Design review of a minibinder against a bacterial DUF5615 domain-containing protein

Target sequence: MTIKFQADNDLNQIIISAVKRRDAAMDFQTAYASGLHGLSDPEVLAIAARDGCILVTHDLKTMPVHFARFLAEQTSSGVILVPQRLSIGEIVDGLSLIWRASSAEKWQNRIAPLPL

Starting binder, 66 residues: MTSKEMVDGMMILFKVHFEQTGDVEEAKDYALKVAGAMDYADSDPEYLKARKIFLAKLDKAFKENN

The site on the DUF5615 protein combined a helix bearing Pro64, Val65, Phe67, Ala68 and Arg69, the preceding loop from Leu60 to Thr62, and a strand bearing Arg110, Ile111 and Pro113. The binder's first helix lay against the target helix, while its second helix and the following loop covered the target's strand and loop.

All structures were computed, and each effect on binding reflects a prediction model's judgment of the interface rather than a measurement. Each variant was made from the best design up to that point, called the parent.

The first variant was Q20S+V34F. In the parent, Gln20 grazed target Gln108, and Val34, on the second helix, sat against target Pro64 and Ile111. Predicted binding was much weaker, and the model could not place the binder with confidence. Phenylalanine may have been too large for the space between the target's helix and strand, although the two mutations were not separated.

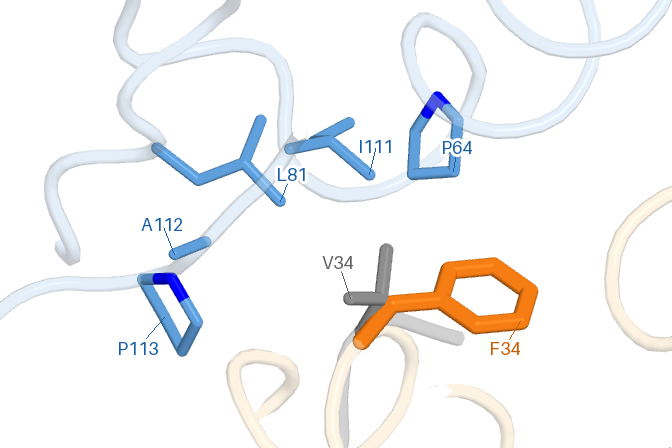
V34F, with the old side chain in gray, the new one in orange, and target Pro64, Leu81, Ile111, Ala112 and Pro113 in blue. The close-ups each come from a single predicted structure, whose polar contacts are dashed; some don't hold up in repeat predictions, and the text doesn't count them.

E5P replaced a first-helix glutamate that formed a salt bridge with target Arg69. The modelled interface deteriorated sharply. Pro5 only brushed target Val65 and Arg69. Loss of the charge pair was a likely cause, and proline may also have disturbed the helix.

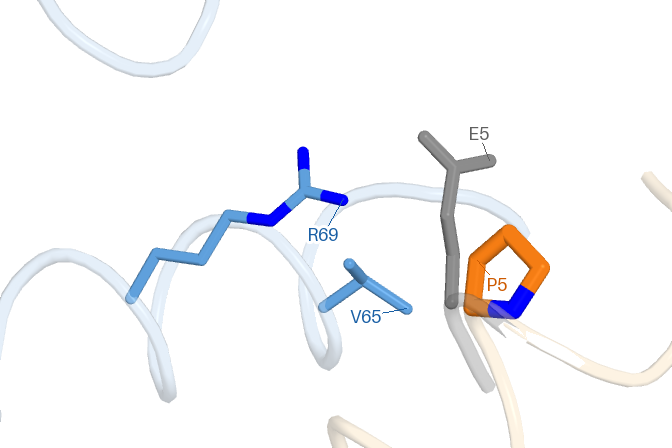
E5P beside target Val65 and Arg69.

H17R+K33D changed binder His17, in marginal contact with target Arg110, and binder Lys33, which rested on target Pro113. The predicted effect was strongly negative, and no reliable pose emerged. Aspartate lacks the long aliphatic stem that lysine can lay against a proline ring, and arginine could have repelled target Arg110. This variant alone could not distinguish the two explanations.

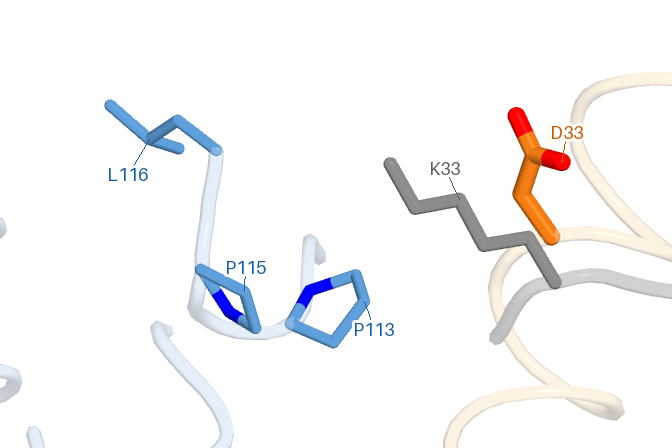
K33D with target Pro113, Pro115 and Leu116.

G9Q added a side chain where the first helix just reached target Ala68. By the model, this variant was far less likely to bind, and its placement was uncertain. Glycine probably let the two helices approach more closely than glutamine would allow.

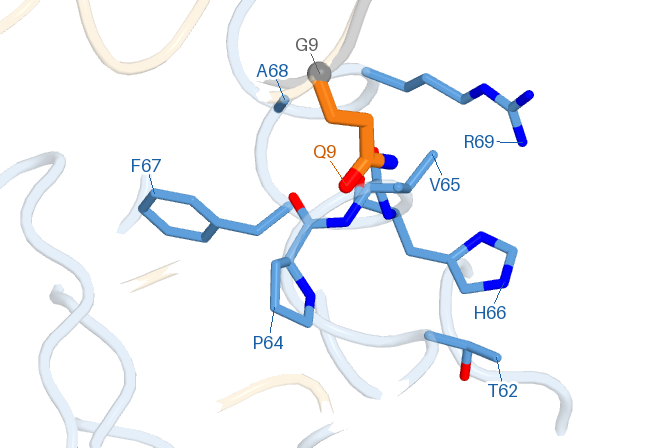
G9Q laid onto the parent's pose, with target Thr62 and Pro64 through Arg69.

M6T+D39A altered two peripheral binder residues: Met6 skimmed target Val65, and the loop residue Asp39 skimmed target Pro83, Gln84 and Arg85. The variant was predicted to bind much worse. Neither new residue kept a steady contact. Binder Ala37 lost its packing with target Leu60, and binder Met38 exchanged target Lys61 for Pro64. This suggested a shift around the end of the second helix, which either mutation could have caused.

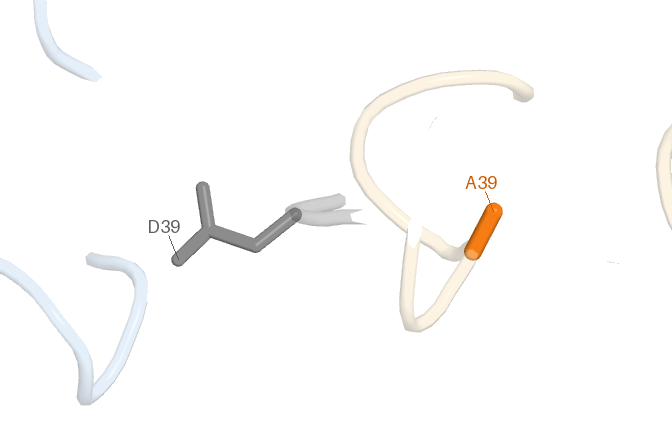
D39A, with the old binder laid onto the new pose and no target residue close enough to draw.

A37V changed a second-helix alanine that nestled against target Leu60 and Pro113. The modelled interface deteriorated severely, leaving no dependable pose. Valine branches close to the backbone and likely needed more room than this spot offered.

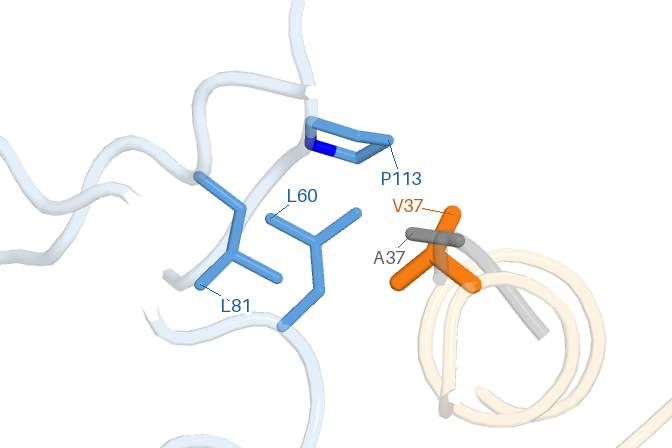
A37V among target Leu60, Leu81 and Pro113.

E5K reversed the charge of the binder residue paired with target Arg69. Predicted binding was far weaker, and the model found no convincing arrangement of the complex. Lysine would have replaced an attraction with a repulsion. Together with E5P, this pointed to the salt bridge as an important anchor.

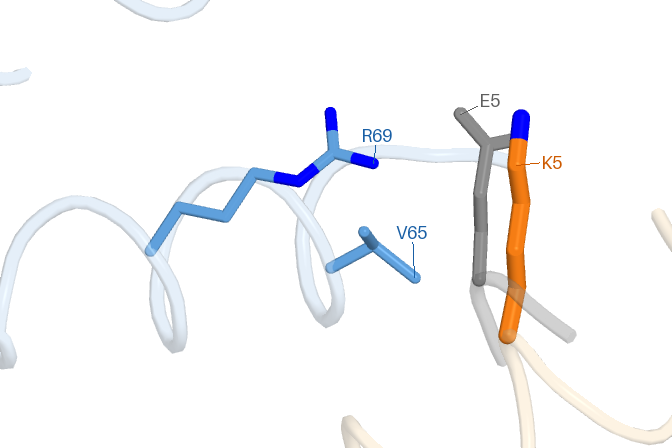
E5K near target Val65 and Arg69.

In V16H+Y30K, the original Val16 lightly touched target Leu71 and Asn109. Binder Tyr30 lay across target Arg110 and Ile111 and hydrogen-bonded to the latter's backbone. The predicted effect was large and negative, with no trustworthy pose. Losing the tyrosine's ring and hydrogen bond while putting lysine near an arginine was a plausible cause, but the histidine may have contributed.

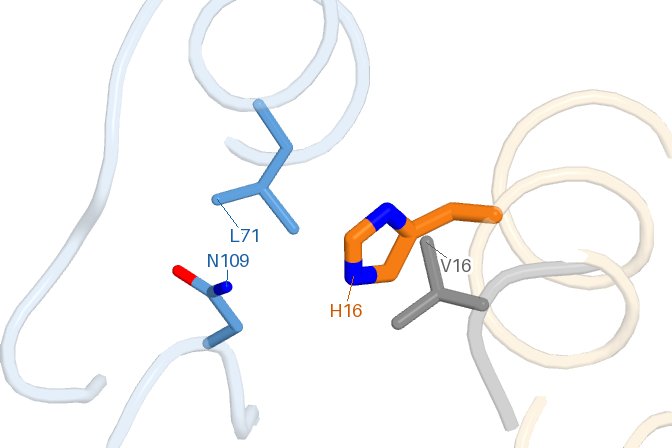
V16H with target Leu71 and Asn109.

Y30P changed only that tyrosine, the binder's hydrogen-bonded link to the target strand. The model rated the variant much less likely to bind and could not settle its position. Proline cannot reproduce the tyrosine's contacts and tends to break a helix, so both packing and fold may have suffered.

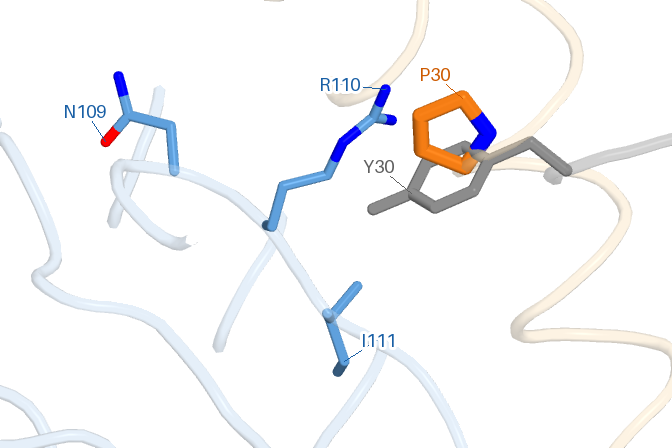
Y30P beside target Asn109, Arg110 and Ile111.

V34T swapped a methyl group for a hydroxyl on the valine that met target Pro64 and Ile111. The variant was predicted to bind far worse. Thr34 still touched both residues, and binder Glu5 gained packing against target Arg69, so the contacts alone did not explain the result. Burying a hydroxyl against a nonpolar patch was the likely cost.

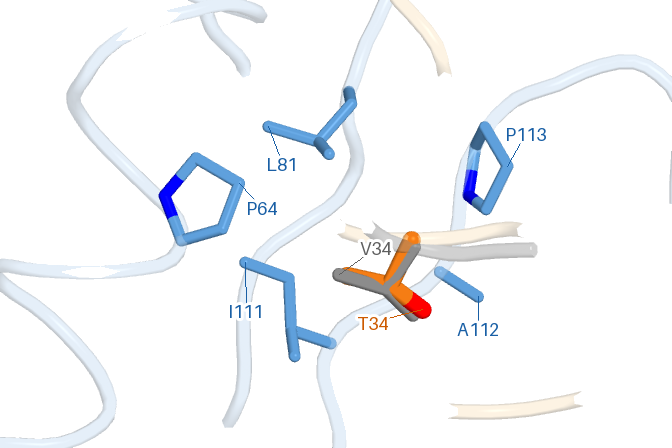
V34T with target Pro64, Leu81, Ile111, Ala112 and Pro113.

V16M lengthened the first-helix residue that just reached target Leu71 and Asn109. Predicted binding was weaker, although the loss was smaller than in the earlier variants. Met16 packed more fully against both target residues, so added contact did not bring a benefit. The cost of ordering a flexible side chain may have outweighed it.

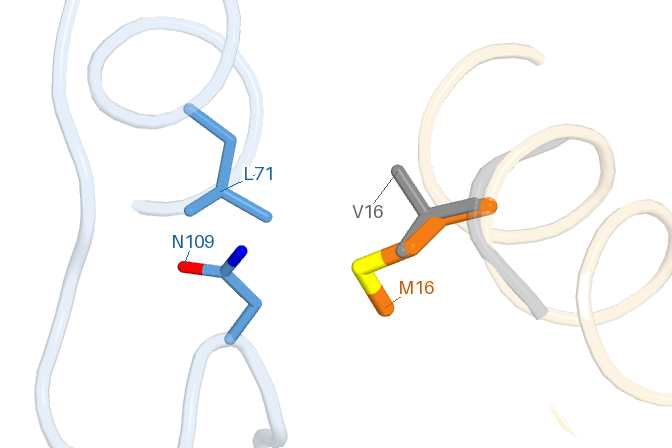
V16M next to target Leu71 and Asn109.

A37G+D39E removed the binder methyl group that met target Leu60 and Pro113 and lengthened the acidic side chain near target Pro83 to Arg85. The modelled interface deteriorated greatly. Gly37 kept only a faint contact with target Leu60, and Glu39 grazed target Gln84 and Arg85. Lost packing and a looser helix end could account for this, though the glycine was not tested alone.

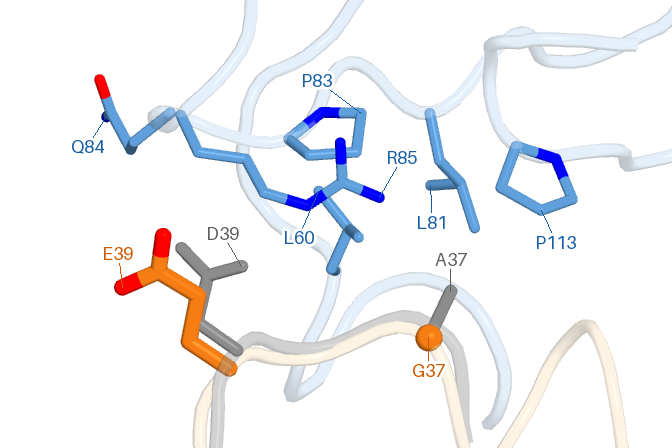
A37G+D39E with target Leu60, Leu81, Pro83, Gln84, Arg85 and Pro113.

L55K changed a third-helix leucine that had no lasting contact with the target. The predicted effect was positive, and this variant became the parent. Lys55 also stayed off the target, but binder Leu13 gained packing against target Ile111. The benefit was presumably indirect, perhaps through a small adjustment in how the binder's helices sat together.

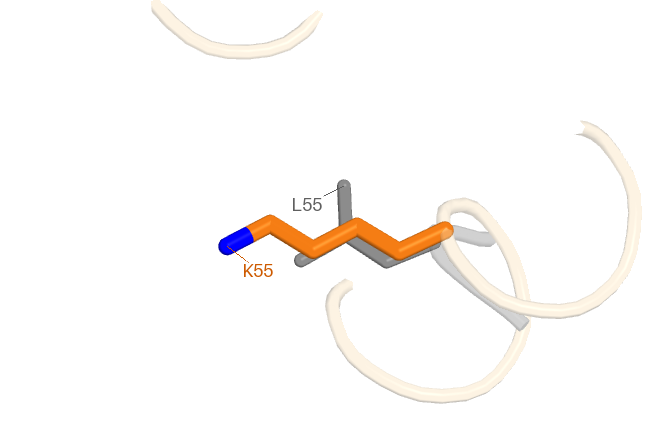
L55K, with no target residue close enough to draw.

A37S+F54L was made on top of L55K. In this parent, Ala37 rested on target Pro113, while Phe54, on the third helix, made no stable target contact. The modelled interface improved, and both mutations were carried forward. Ser37 kept the contact with target Pro113, and Leu54 stayed clear of the target. Binder Met10 and Met38 gained packing against target Pro64, and binder Gln20 hydrogen-bonded to the backbone of target Gln108. In exchange, Met38 gave up its packing with target Leu60 and Lys61, and binder Asp44 lost its salt bridge to that lysine. The binder appeared to have reseated, with serine small enough to fit, but neither mutation could be credited alone.

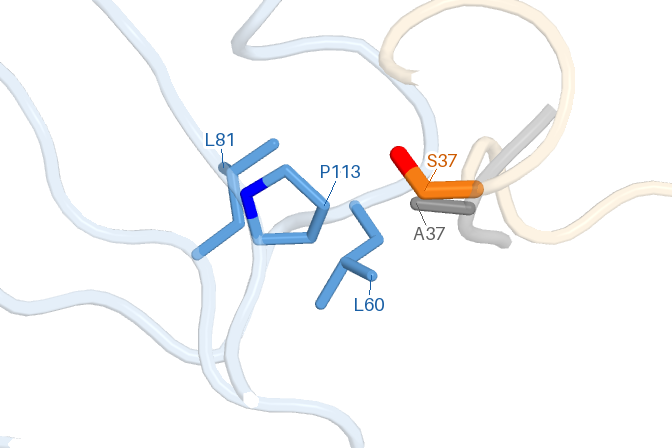
A37S among target Leu60, Leu81 and Pro113.

H17R+E26D changed binder His17, still at the fringe of target Arg110, and binder Glu26, a second-helix residue with no persistent target contact. Predicted binding was about the same, and the parent was kept. Arg17 lay near the like charge of target Arg110, and Asp26 did not engage the target. Solvent may have screened the repulsion at this edge of the site.

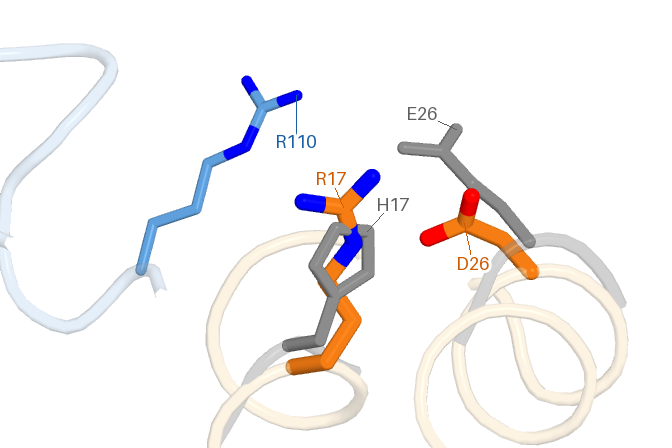
H17R+E26D with target Arg110.

H17R alone then replaced the histidine bordering target Arg110. The predicted effect was neutral, so the parent stayed. The two arginines were again close without evident cost, making it unlikely that E26D had masked a penalty. This also suggested that K33D had caused the loss in H17R+K33D, although that variant had a different parent.

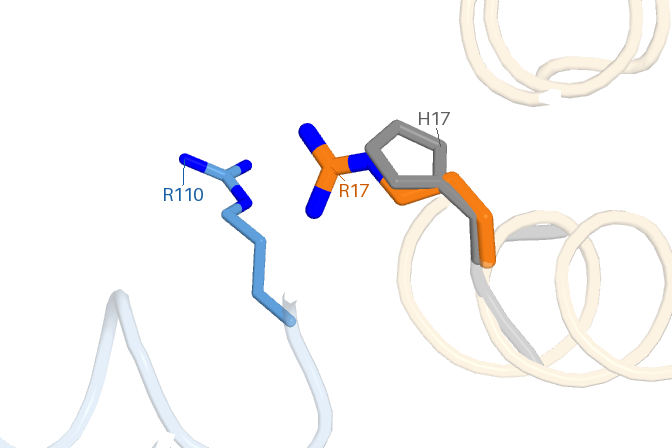
H17R beside target Arg110.

F18W+A41P changed Phe18 on the binder's first helix and Ala41 in the loop after its second, neither of which held a contact with the target. The modelled interface was essentially unchanged, and the mutations were not kept. Trp18 and Pro41 were likewise out of steady contact, which probably explained the tolerance.

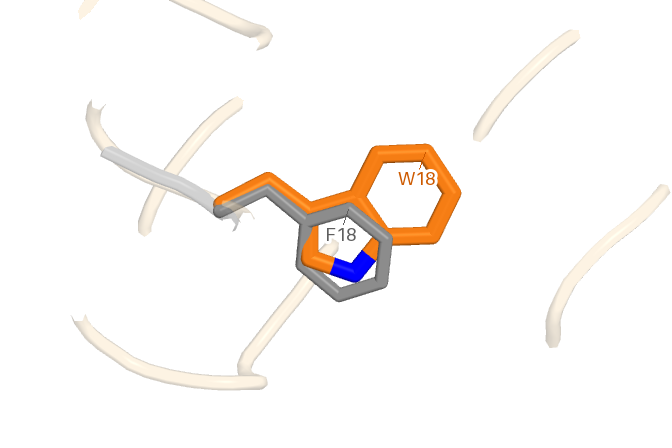
F18W, with no target residue near enough to show.

The best design was A37S+F54L+L55K, which had a confidently modelled interface and was predicted to bind far better than the starting binder.

Final sequence: MTSKEMVDGMMILFKVHFEQTGDVEEAKDYALKVAGSMDYADSDPEYLKARKILKAKLDKAFKENN

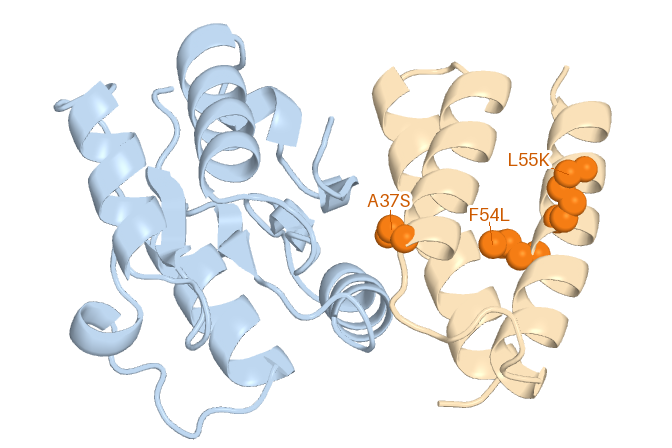
The final complex, with the target in pale blue, the binder in pale orange, and the side chains changed by A37S+F54L+L55K as orange spheres.

Overall, the predictions favored a closely fitted nonpolar center with polar anchors around it. Binder Met10, Ile12, Leu13, Val16, Val34 and Met38 covered target Pro64, Phe67, Ala68, Leu71 and Ile111. Around these, the model preferred an acidic residue at binder position 5 facing target Arg69, tyrosine at 30 on the target strand, and probably a long side chain such as lysine at 33 over target Pro113. Binder Gln20, Asp39 and Tyr40 added hydrogen bonds to the target backbone at Gln108, Leu60 and Lys61, respectively.

Where the binder approached the target closely, the predictions favored compact residues: glycine at 9, valine at 16 and 34, and alanine or serine at 37. They argued against extra bulk at those positions, a polar group at 34, a positive charge at 5, proline at 5 or 30, and possibly glycine at 37. Both predicted gains included a third-helix mutation away from the target, so the binder's supporting positions also merit exploration while its central contacts are preserved.